Side-chain changes in a nanobody modelled against a Bacteroidales pyrophosphokinase

The binder covered a strand, the loops beside it and a neighbouring helix on 2-amino-4-hydroxy-6-hydroxymethyldihydropteridine pyrophosphokinase from Bacteroidales. All structures and binding outcomes here were computed, and none was tested by experiment.

Target: MKEVVLSVASNVENRREKMVAAMDWLTGVLAPLRSSMLYTTTALHGDSTYLNAVAQGYTDVPLEQLNALLKQHEIAEGRTEEMRARKQVPIDIDIVIYDGEILRPNDYNQAFFQKGWKEIGS

Starting nanobody: QVQLVESGGGLVQAGGSLRLSCAASGRTSSIYSTGWFRQAQGKEREFVATIRVSDGRTYYTNSVKGRFTISRDDATNTVYLQMNSLKPEDTAIYYCAAYTFLYDDSEGLIFIRDYWGQGTQVTVSS

In silico complex, binder last:
């Protein structure tokens, strides 16, 4: 099994409910799953308030298939081009590290990721 | 508040078998998964196997597939690791880990926390 580290975020009005639902769903996707607590950040280019978490778990699913699964879930939870254009994020679940490889170095280096990553003991 | 106690480690010759046990106590109803990790001297801890409480689904690292079997006794909140065809490279401290949903009702935060046992030594001689 391969180790995976995810960044999970939401900035919509019901973001707390979106984050709870995402974490519950992710326990069926990665095995086992652990996470940081939820924490608040401000968007890089705006006033939007995000709830964030970092989740870590294991998978036998190849990277491309895992990314497709996460993207399909984001769409099912309300991701649309209209919402994206308005900077409204119902839920984002991004693969930051897959099998020790940092796939998103810009995200990896940001405070919104590092806060959760340091909590779960990278 | 989950406590885990591992047992069943010891010294065994290559090709032998051991069965590890992990007994959980405390707030065990919050456990959704229990697993085994191992750490050989001078190496990082690695995932071995896990079992999901809700459906009994199991996952294994590749190096143990076909040799190790994880199982759970719901009545006793005990998880077992049956280790067959043991090799010297299986020598490690084996840790049981329980994964729980935990949230702060006053803030509605979600948190998935892991709890760990103290470990049990498995030594496989050649």
């Amino acid at each position: 099994m391969k180790e995976v580290v995810l960044s999970v975020a939401s900035n919509v009005e019901n973001r707390r409910e979106k984050m709870v639902a995402a974490m519950d769903w992710l326990t069926g996707v990665l095995a086992p799953l652990r996470s940081s607590m939820l924490y608040t950040t401000t968007a890089l280019h705006g006033d939007s308030t995000y709830l964030n978490a970092v989740a870590q778990g294991y998978t036998d699913v190849p990277l491309e298939q895992l990314n497709a699964l996460l993207k399909q879930h984001e769409i099912a939870e309300g991701r649309t081009e209209e919402m994206r254009a308005r900077k409204q994020v119902p839920i984002d679940i991004d693969i930051v590290i897959y099998d020790g490889e940092i796939l998103r170095p810009n995200d990896y280096n940001q405070a919104f990721f590092q806060k959760g990553w340091k909590e779960i003991g990278s | 508040q989950v406590q885990l106690v591992e047992s069943g480690g010891g010294l065994v010759q290559a090709g032998g078998s051991l069965r590890l046990s992990c007994a959980a106590s405390g707030r065990t109803s919050s456990i959704y998964s229990t697993g085994w990790f191992r750490q050989a001297q001078g190496k990082e801890r690695e995932f071995v196997a896990t079992i999901r409480v809700s459906d009994g689904r199991t996952y294994y690292t590749n190096s143990v597939k076909g040799r190790f079997t994880i199982s759970r006794d719901d009545a006793t909140n005990t998880v077992y690791l049956q280790m067959n065809s043991l090799k010297p490279e299986d020598t490690a401290i084996y840790y049981c880990a329980a994964y729980t949903f935990l949230y702060d009702d006053s803030e509605g935060l979600i948190f998935i926390r892991d709890y760990w046992g103290q470990g049990t030594q498995v030594t496989v001689s050649s």

Residues are numbered sequentially along each chain, without an antibody numbering scheme. Initially, the binder's CDR3 ran along target residues P32 to L38 and reached the helix at R16, V20 and T27. CDR1 met target T27 and L33, while CDR2 and the framework covered M1, A31, P32 and Y58. Each candidate was made from, and compared with, the best design so far, called the working design.

Y59H/D114T decreased predicted affinity. In CDR2, Y59 had rested on target M1 and A31, and in CDR3, D114 had formed a salt bridge with target R34. The candidate could not be placed reliably, and the effects of a smaller ring and a lost charge could not be separated.

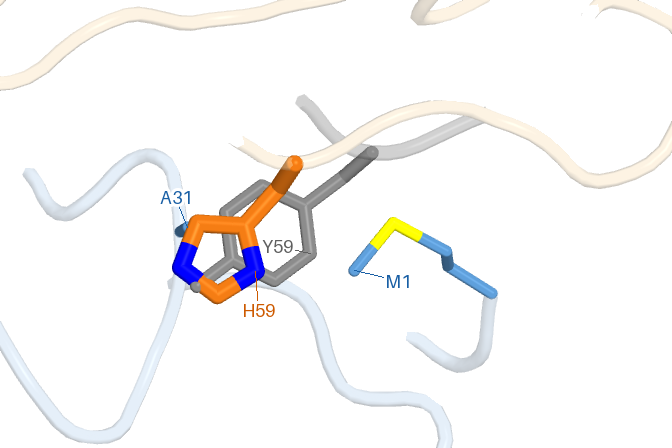
Y59H near target M1 and A31, with the old side chain gray, the new one orange and target residues blue. In every panel, a dashed line is a polar contact in that particular model; the discussion ignores those that don't recur across predictions.

With I112Q, the modelled interaction became much weaker. This CDR3 isoleucine had lain against target L33 and R34 while its backbone hydrogen-bonded to S35. No dependable pose emerged with glutamine, whose polar amide may suit that nonpolar contact poorly.

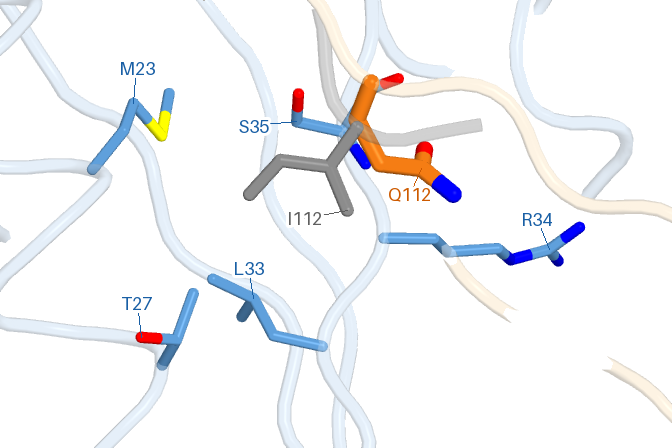
I112Q laid onto the earlier pose, near target L33, R34 and S35.

I110F, also in CDR3, increased predicted affinity. Isoleucine had touched target V20 and L38, and phenylalanine kept both while reaching M23. The larger ring probably filled this hydrophobic patch more fully, although binder L109 lost its contact with L38. This candidate became the working design.

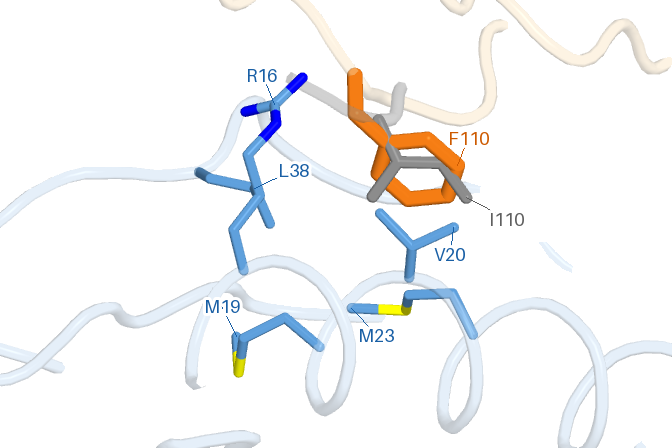
I110F among target V20, M23 and L38.

I112W was predicted to be very harmful. No credible binding mode replaced isoleucine's contacts with target L33 to S35. Tryptophan is hydrophobic, but its bulk may have kept the binder's backbone from approaching the strand.

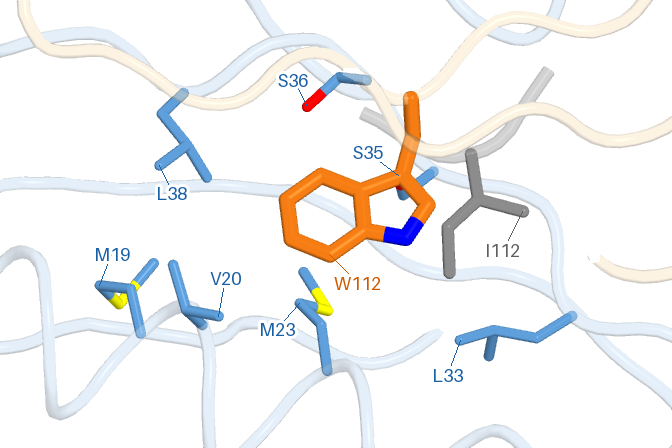
I112W near target M23, L33, S35 and S36.

The modelled interface deteriorated sharply with Y32L in CDR1. Tyrosine had leaned on target T27 and hydrogen-bonded to the backbone of L33. Leucine's side chain cannot make that bond, but the pose was too uncertain to establish a cause.

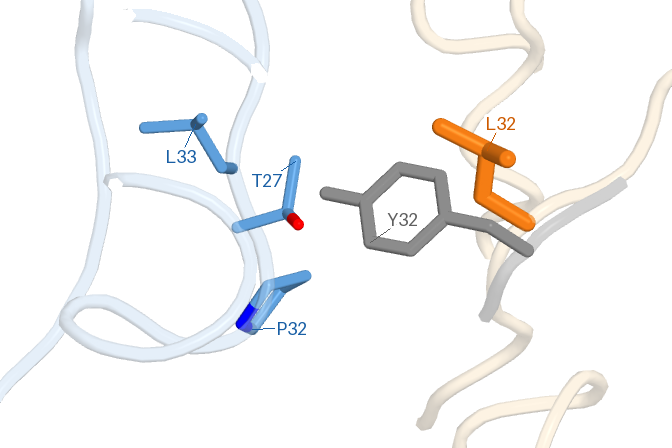
Y32L beside target T27, P32 and L33.

The I112Y candidate was expected to be a far weaker binder. Its placement was unreliable, and as with tryptophan, a rigid ring may not have fitted where isoleucine met target L33 and R34.

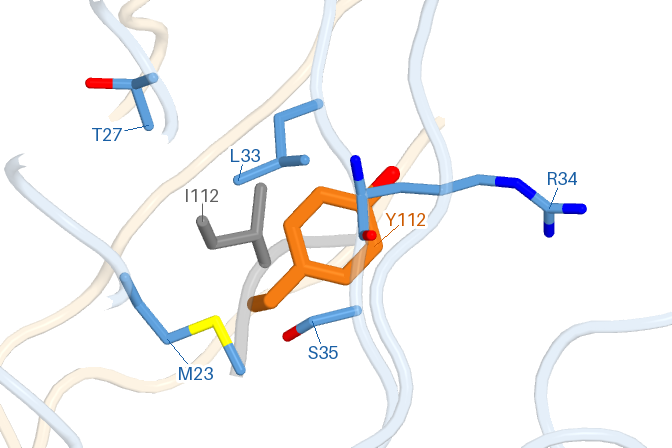
I112Y superimposed on the earlier pose, beside target L33, R34 and S35.

Predicted affinity fell steeply with I112V/D114I, and no trustworthy pose remained. Valine shortened the side chain facing target L33, while isoleucine removed the charge paired with target R34. Either could have been responsible.

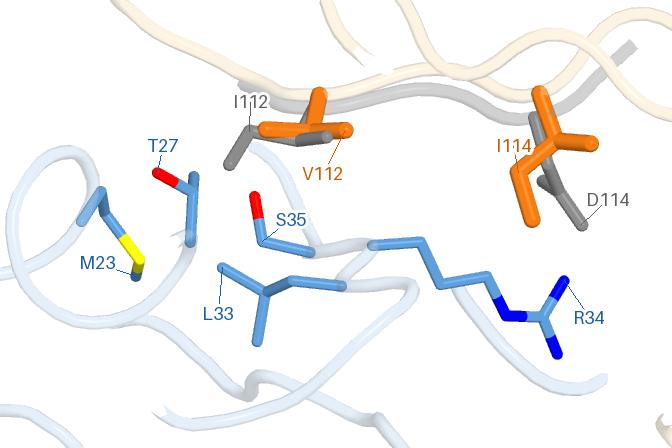
I112V/D114I near target L33, R34 and S35.

Y99W in CDR3 greatly weakened the modelled interaction. Tyrosine had spanned target P32, L33 and R34, whereas the tryptophan candidate had no well-defined position. The wider indole may have been a poor match for this stretch of strand.

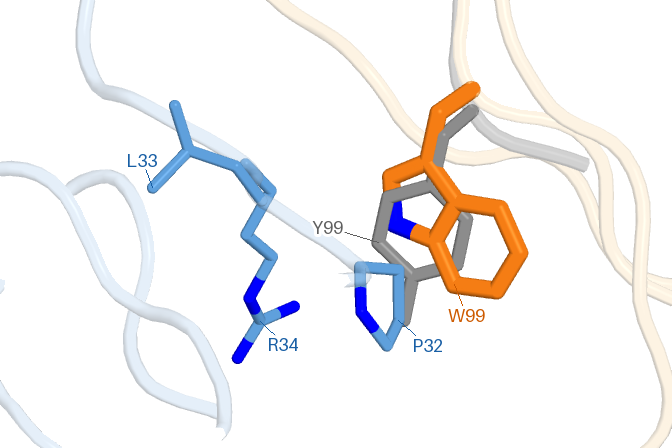
Y99W facing target P32, L33 and R34.

Y99F was predicted to be harmful. Phenylalanine kept the contacts with target P32 and R34 but lost L33. Since only the hydroxyl was removed, that group probably extended the ring's reach or helped to position it.

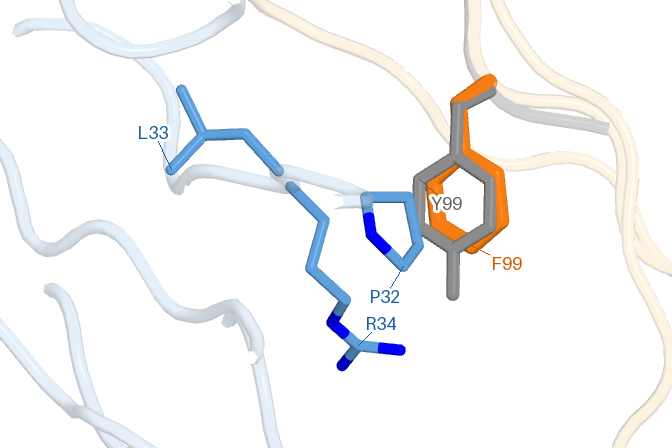
Y99F alongside target P32, L33 and R34.

Y32L/D114E decreased predicted affinity markedly. Leucine removed the hydroxyl available to target L33, and glutamate lengthened the acidic side chain facing R34. New contacts could not be assigned with confidence. Y32L alone had already been damaging in this design, so glutamate's role was unclear.

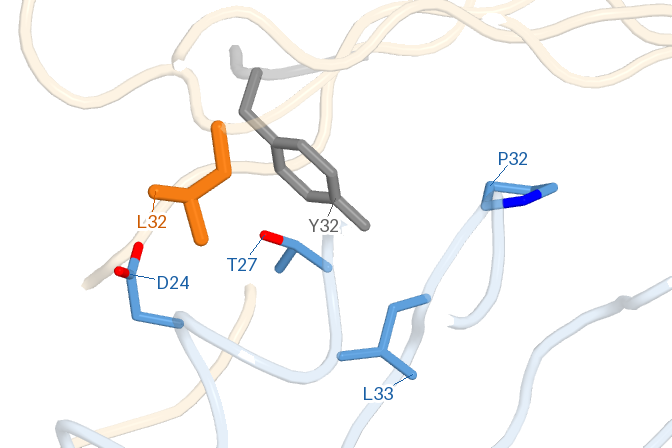
Y32L near target D24, T27, P32 and L33.

With L109N/D114P in CDR3, the modelled interface improved. L109 had only grazed target R16, whereas asparagine lay against M37 and L38 and hydrogen-bonded to the L38 backbone. Proline gave up the salt bridge but still touched target R34. The new bond or a stiffer loop could explain the gain, though neither change was tried alone. Both entered the working design.

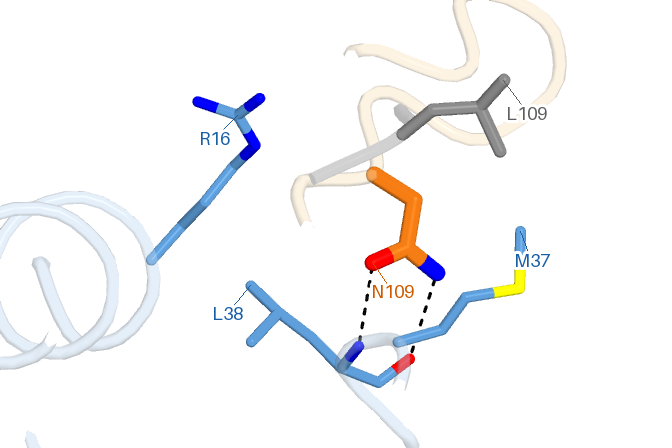
L109N among target R16, M37 and L38.

Y32L, made on this updated design, strengthened the modelled interaction and was kept. Leucine had no persistent target contact, so tyrosine's contacts with T27 and L33 disappeared, as did that of binder F101 with T27. These losses did not explain the gain. The same change had been very harmful before L109N/D114P, suggesting that its effect depended on CDR3.

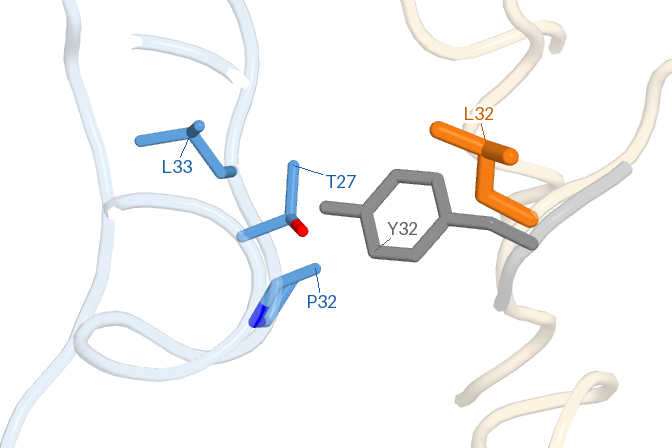
Y32L near target T27, P32 and L33.

I112H was expected to give a much weaker binder. The model found no convincing pose, and a flat, polar imidazole probably could not reproduce the fit of branched isoleucine against target L33 and R34.

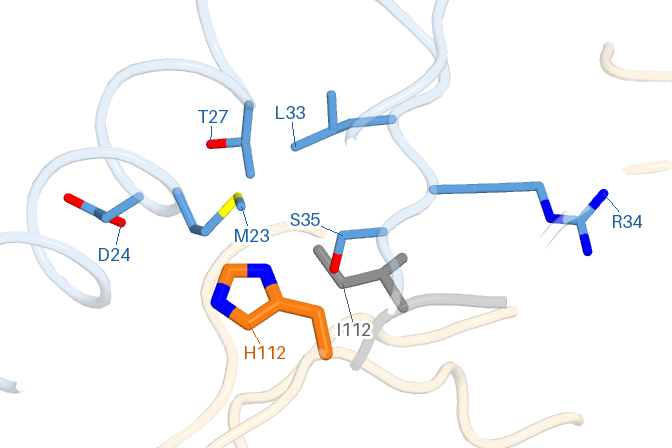
I112H near target M23, L33, R34 and S35.

S33T in CDR1 caused a large decrease in predicted affinity. Serine had just brushed target P32, and threonine made fuller contact there, but binder T50 lost its contact with target A31. The extra methyl group may have crowded a closely fitted region.

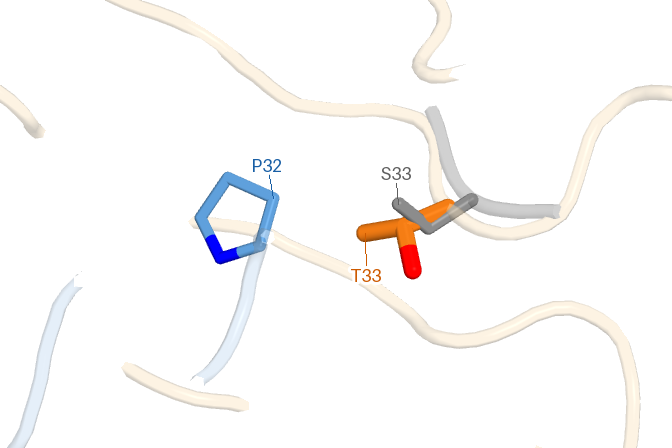
S33T next to target P32.

The modelled interface deteriorated badly with R52Q in CDR2. Arginine had hydrogen-bonded to the backbone of target T27. Glutamine also bonded to T27, as did binder S33, but the pose shifted. Binder F37 and F47 both left target Y58 for A31, and F47 also lost P32. The new bonds apparently did not compensate for the displaced framework.

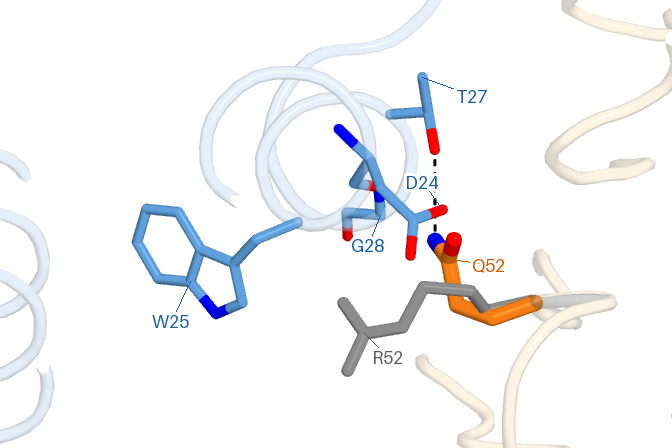
R52Q near target T27 and G28, with the old binder laid onto the new pose.

R52S, too, was predicted to be strongly harmful. Serine made no lasting contact with the target and was presumably too short to reach the T27 backbone. Together with R52Q, this suggested that arginine's length and hydrogen-bonding tip suited the end of the helix.

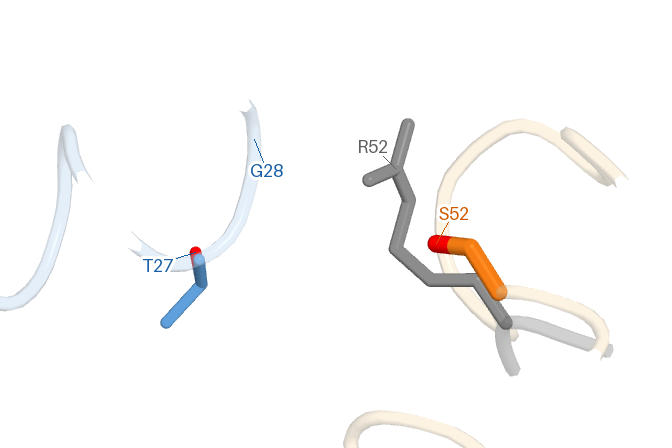
R52S near target T27 and G28.

Y99E/I112Y made the modelled interaction far weaker and left the pose unresolved. An acid replaced the ring over target P32 to R34, and a ring replaced the isoleucine beside L33. I112Y had been very damaging alone in an earlier design, so the glutamate could not be judged separately.

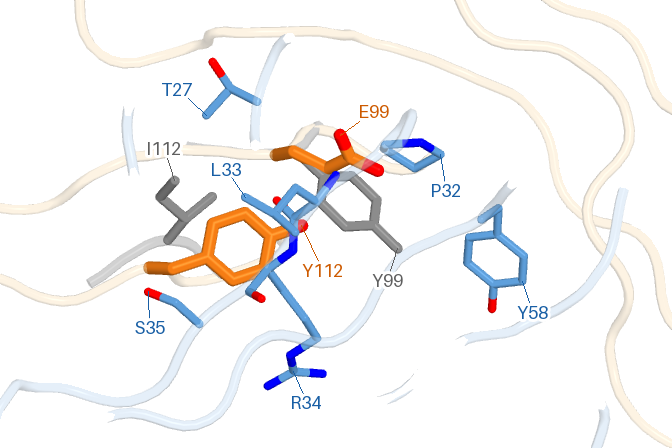
Y99E/I112Y overlaid on the earlier pose, along target P32, L33, R34 and S35.

With T50L in CDR2, predicted affinity dropped substantially. Leucine touched target A31 and P32, just as threonine had, so the contacts did not explain the result. Its greater bulk or lack of a hydroxyl may have mattered.

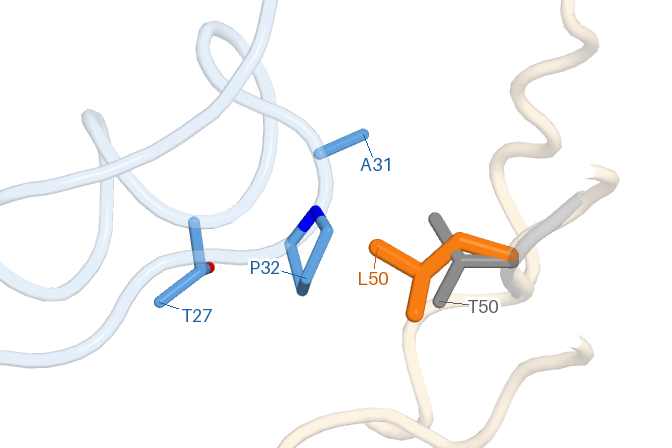
T50L beside target A31 and P32, with the old binder laid onto the new pose.

The best design overall carried Y32L/L109N/I110F/D114P. It had a confidently modelled interface and was expected to be a much stronger binder than the starting nanobody.

Final nanobody: QVQLVESGGGLVQAGGSLRLSCAASGRTSSILSTGWFRQAQGKEREFVATIRVSDGRTYYTNSVKGRFTISRDDATNTVYLQMNSLKPEDTAIYYCAAYTFLYDDSEGNFFIRPYWGQGTQVTVSS

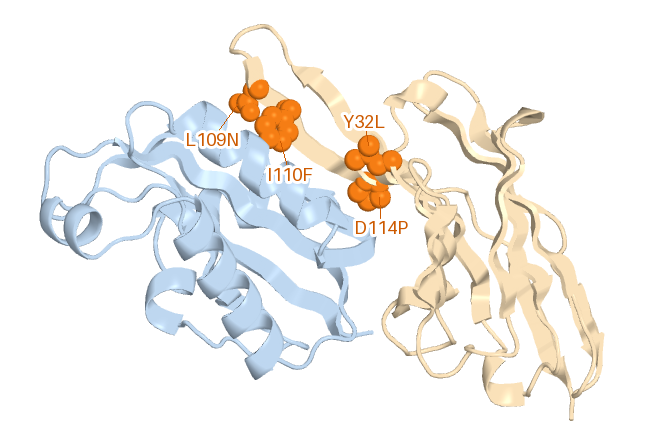
The final complex, with the target pale blue, the binder pale orange and side chains that differ from the start as orange spheres.

The predictions favored a binder whose CDR3 followed the target's strand closely, with I112 against L33 and R34 and its backbone bonded to S35, and Y99 across P32 to R34. They favored phenylalanine at binder position 110 for the target's V20, M23 and L38 patch, and arginine at 52 for the T27 backbone. Small side chains at binder 33 and 50 suited target A31 and P32, with framework F37 and F47 resting on P32 and Y58. Binder N109, bonded to the target's L38 backbone, and P114 were favored as a pair, and in that setting neither the R34 salt bridge nor a tyrosine at 32 was needed. The predictions argued against aromatic or polar replacements at binder 112, other rings at 99, shorter side chains at 52 and added bulk at 33 or 50.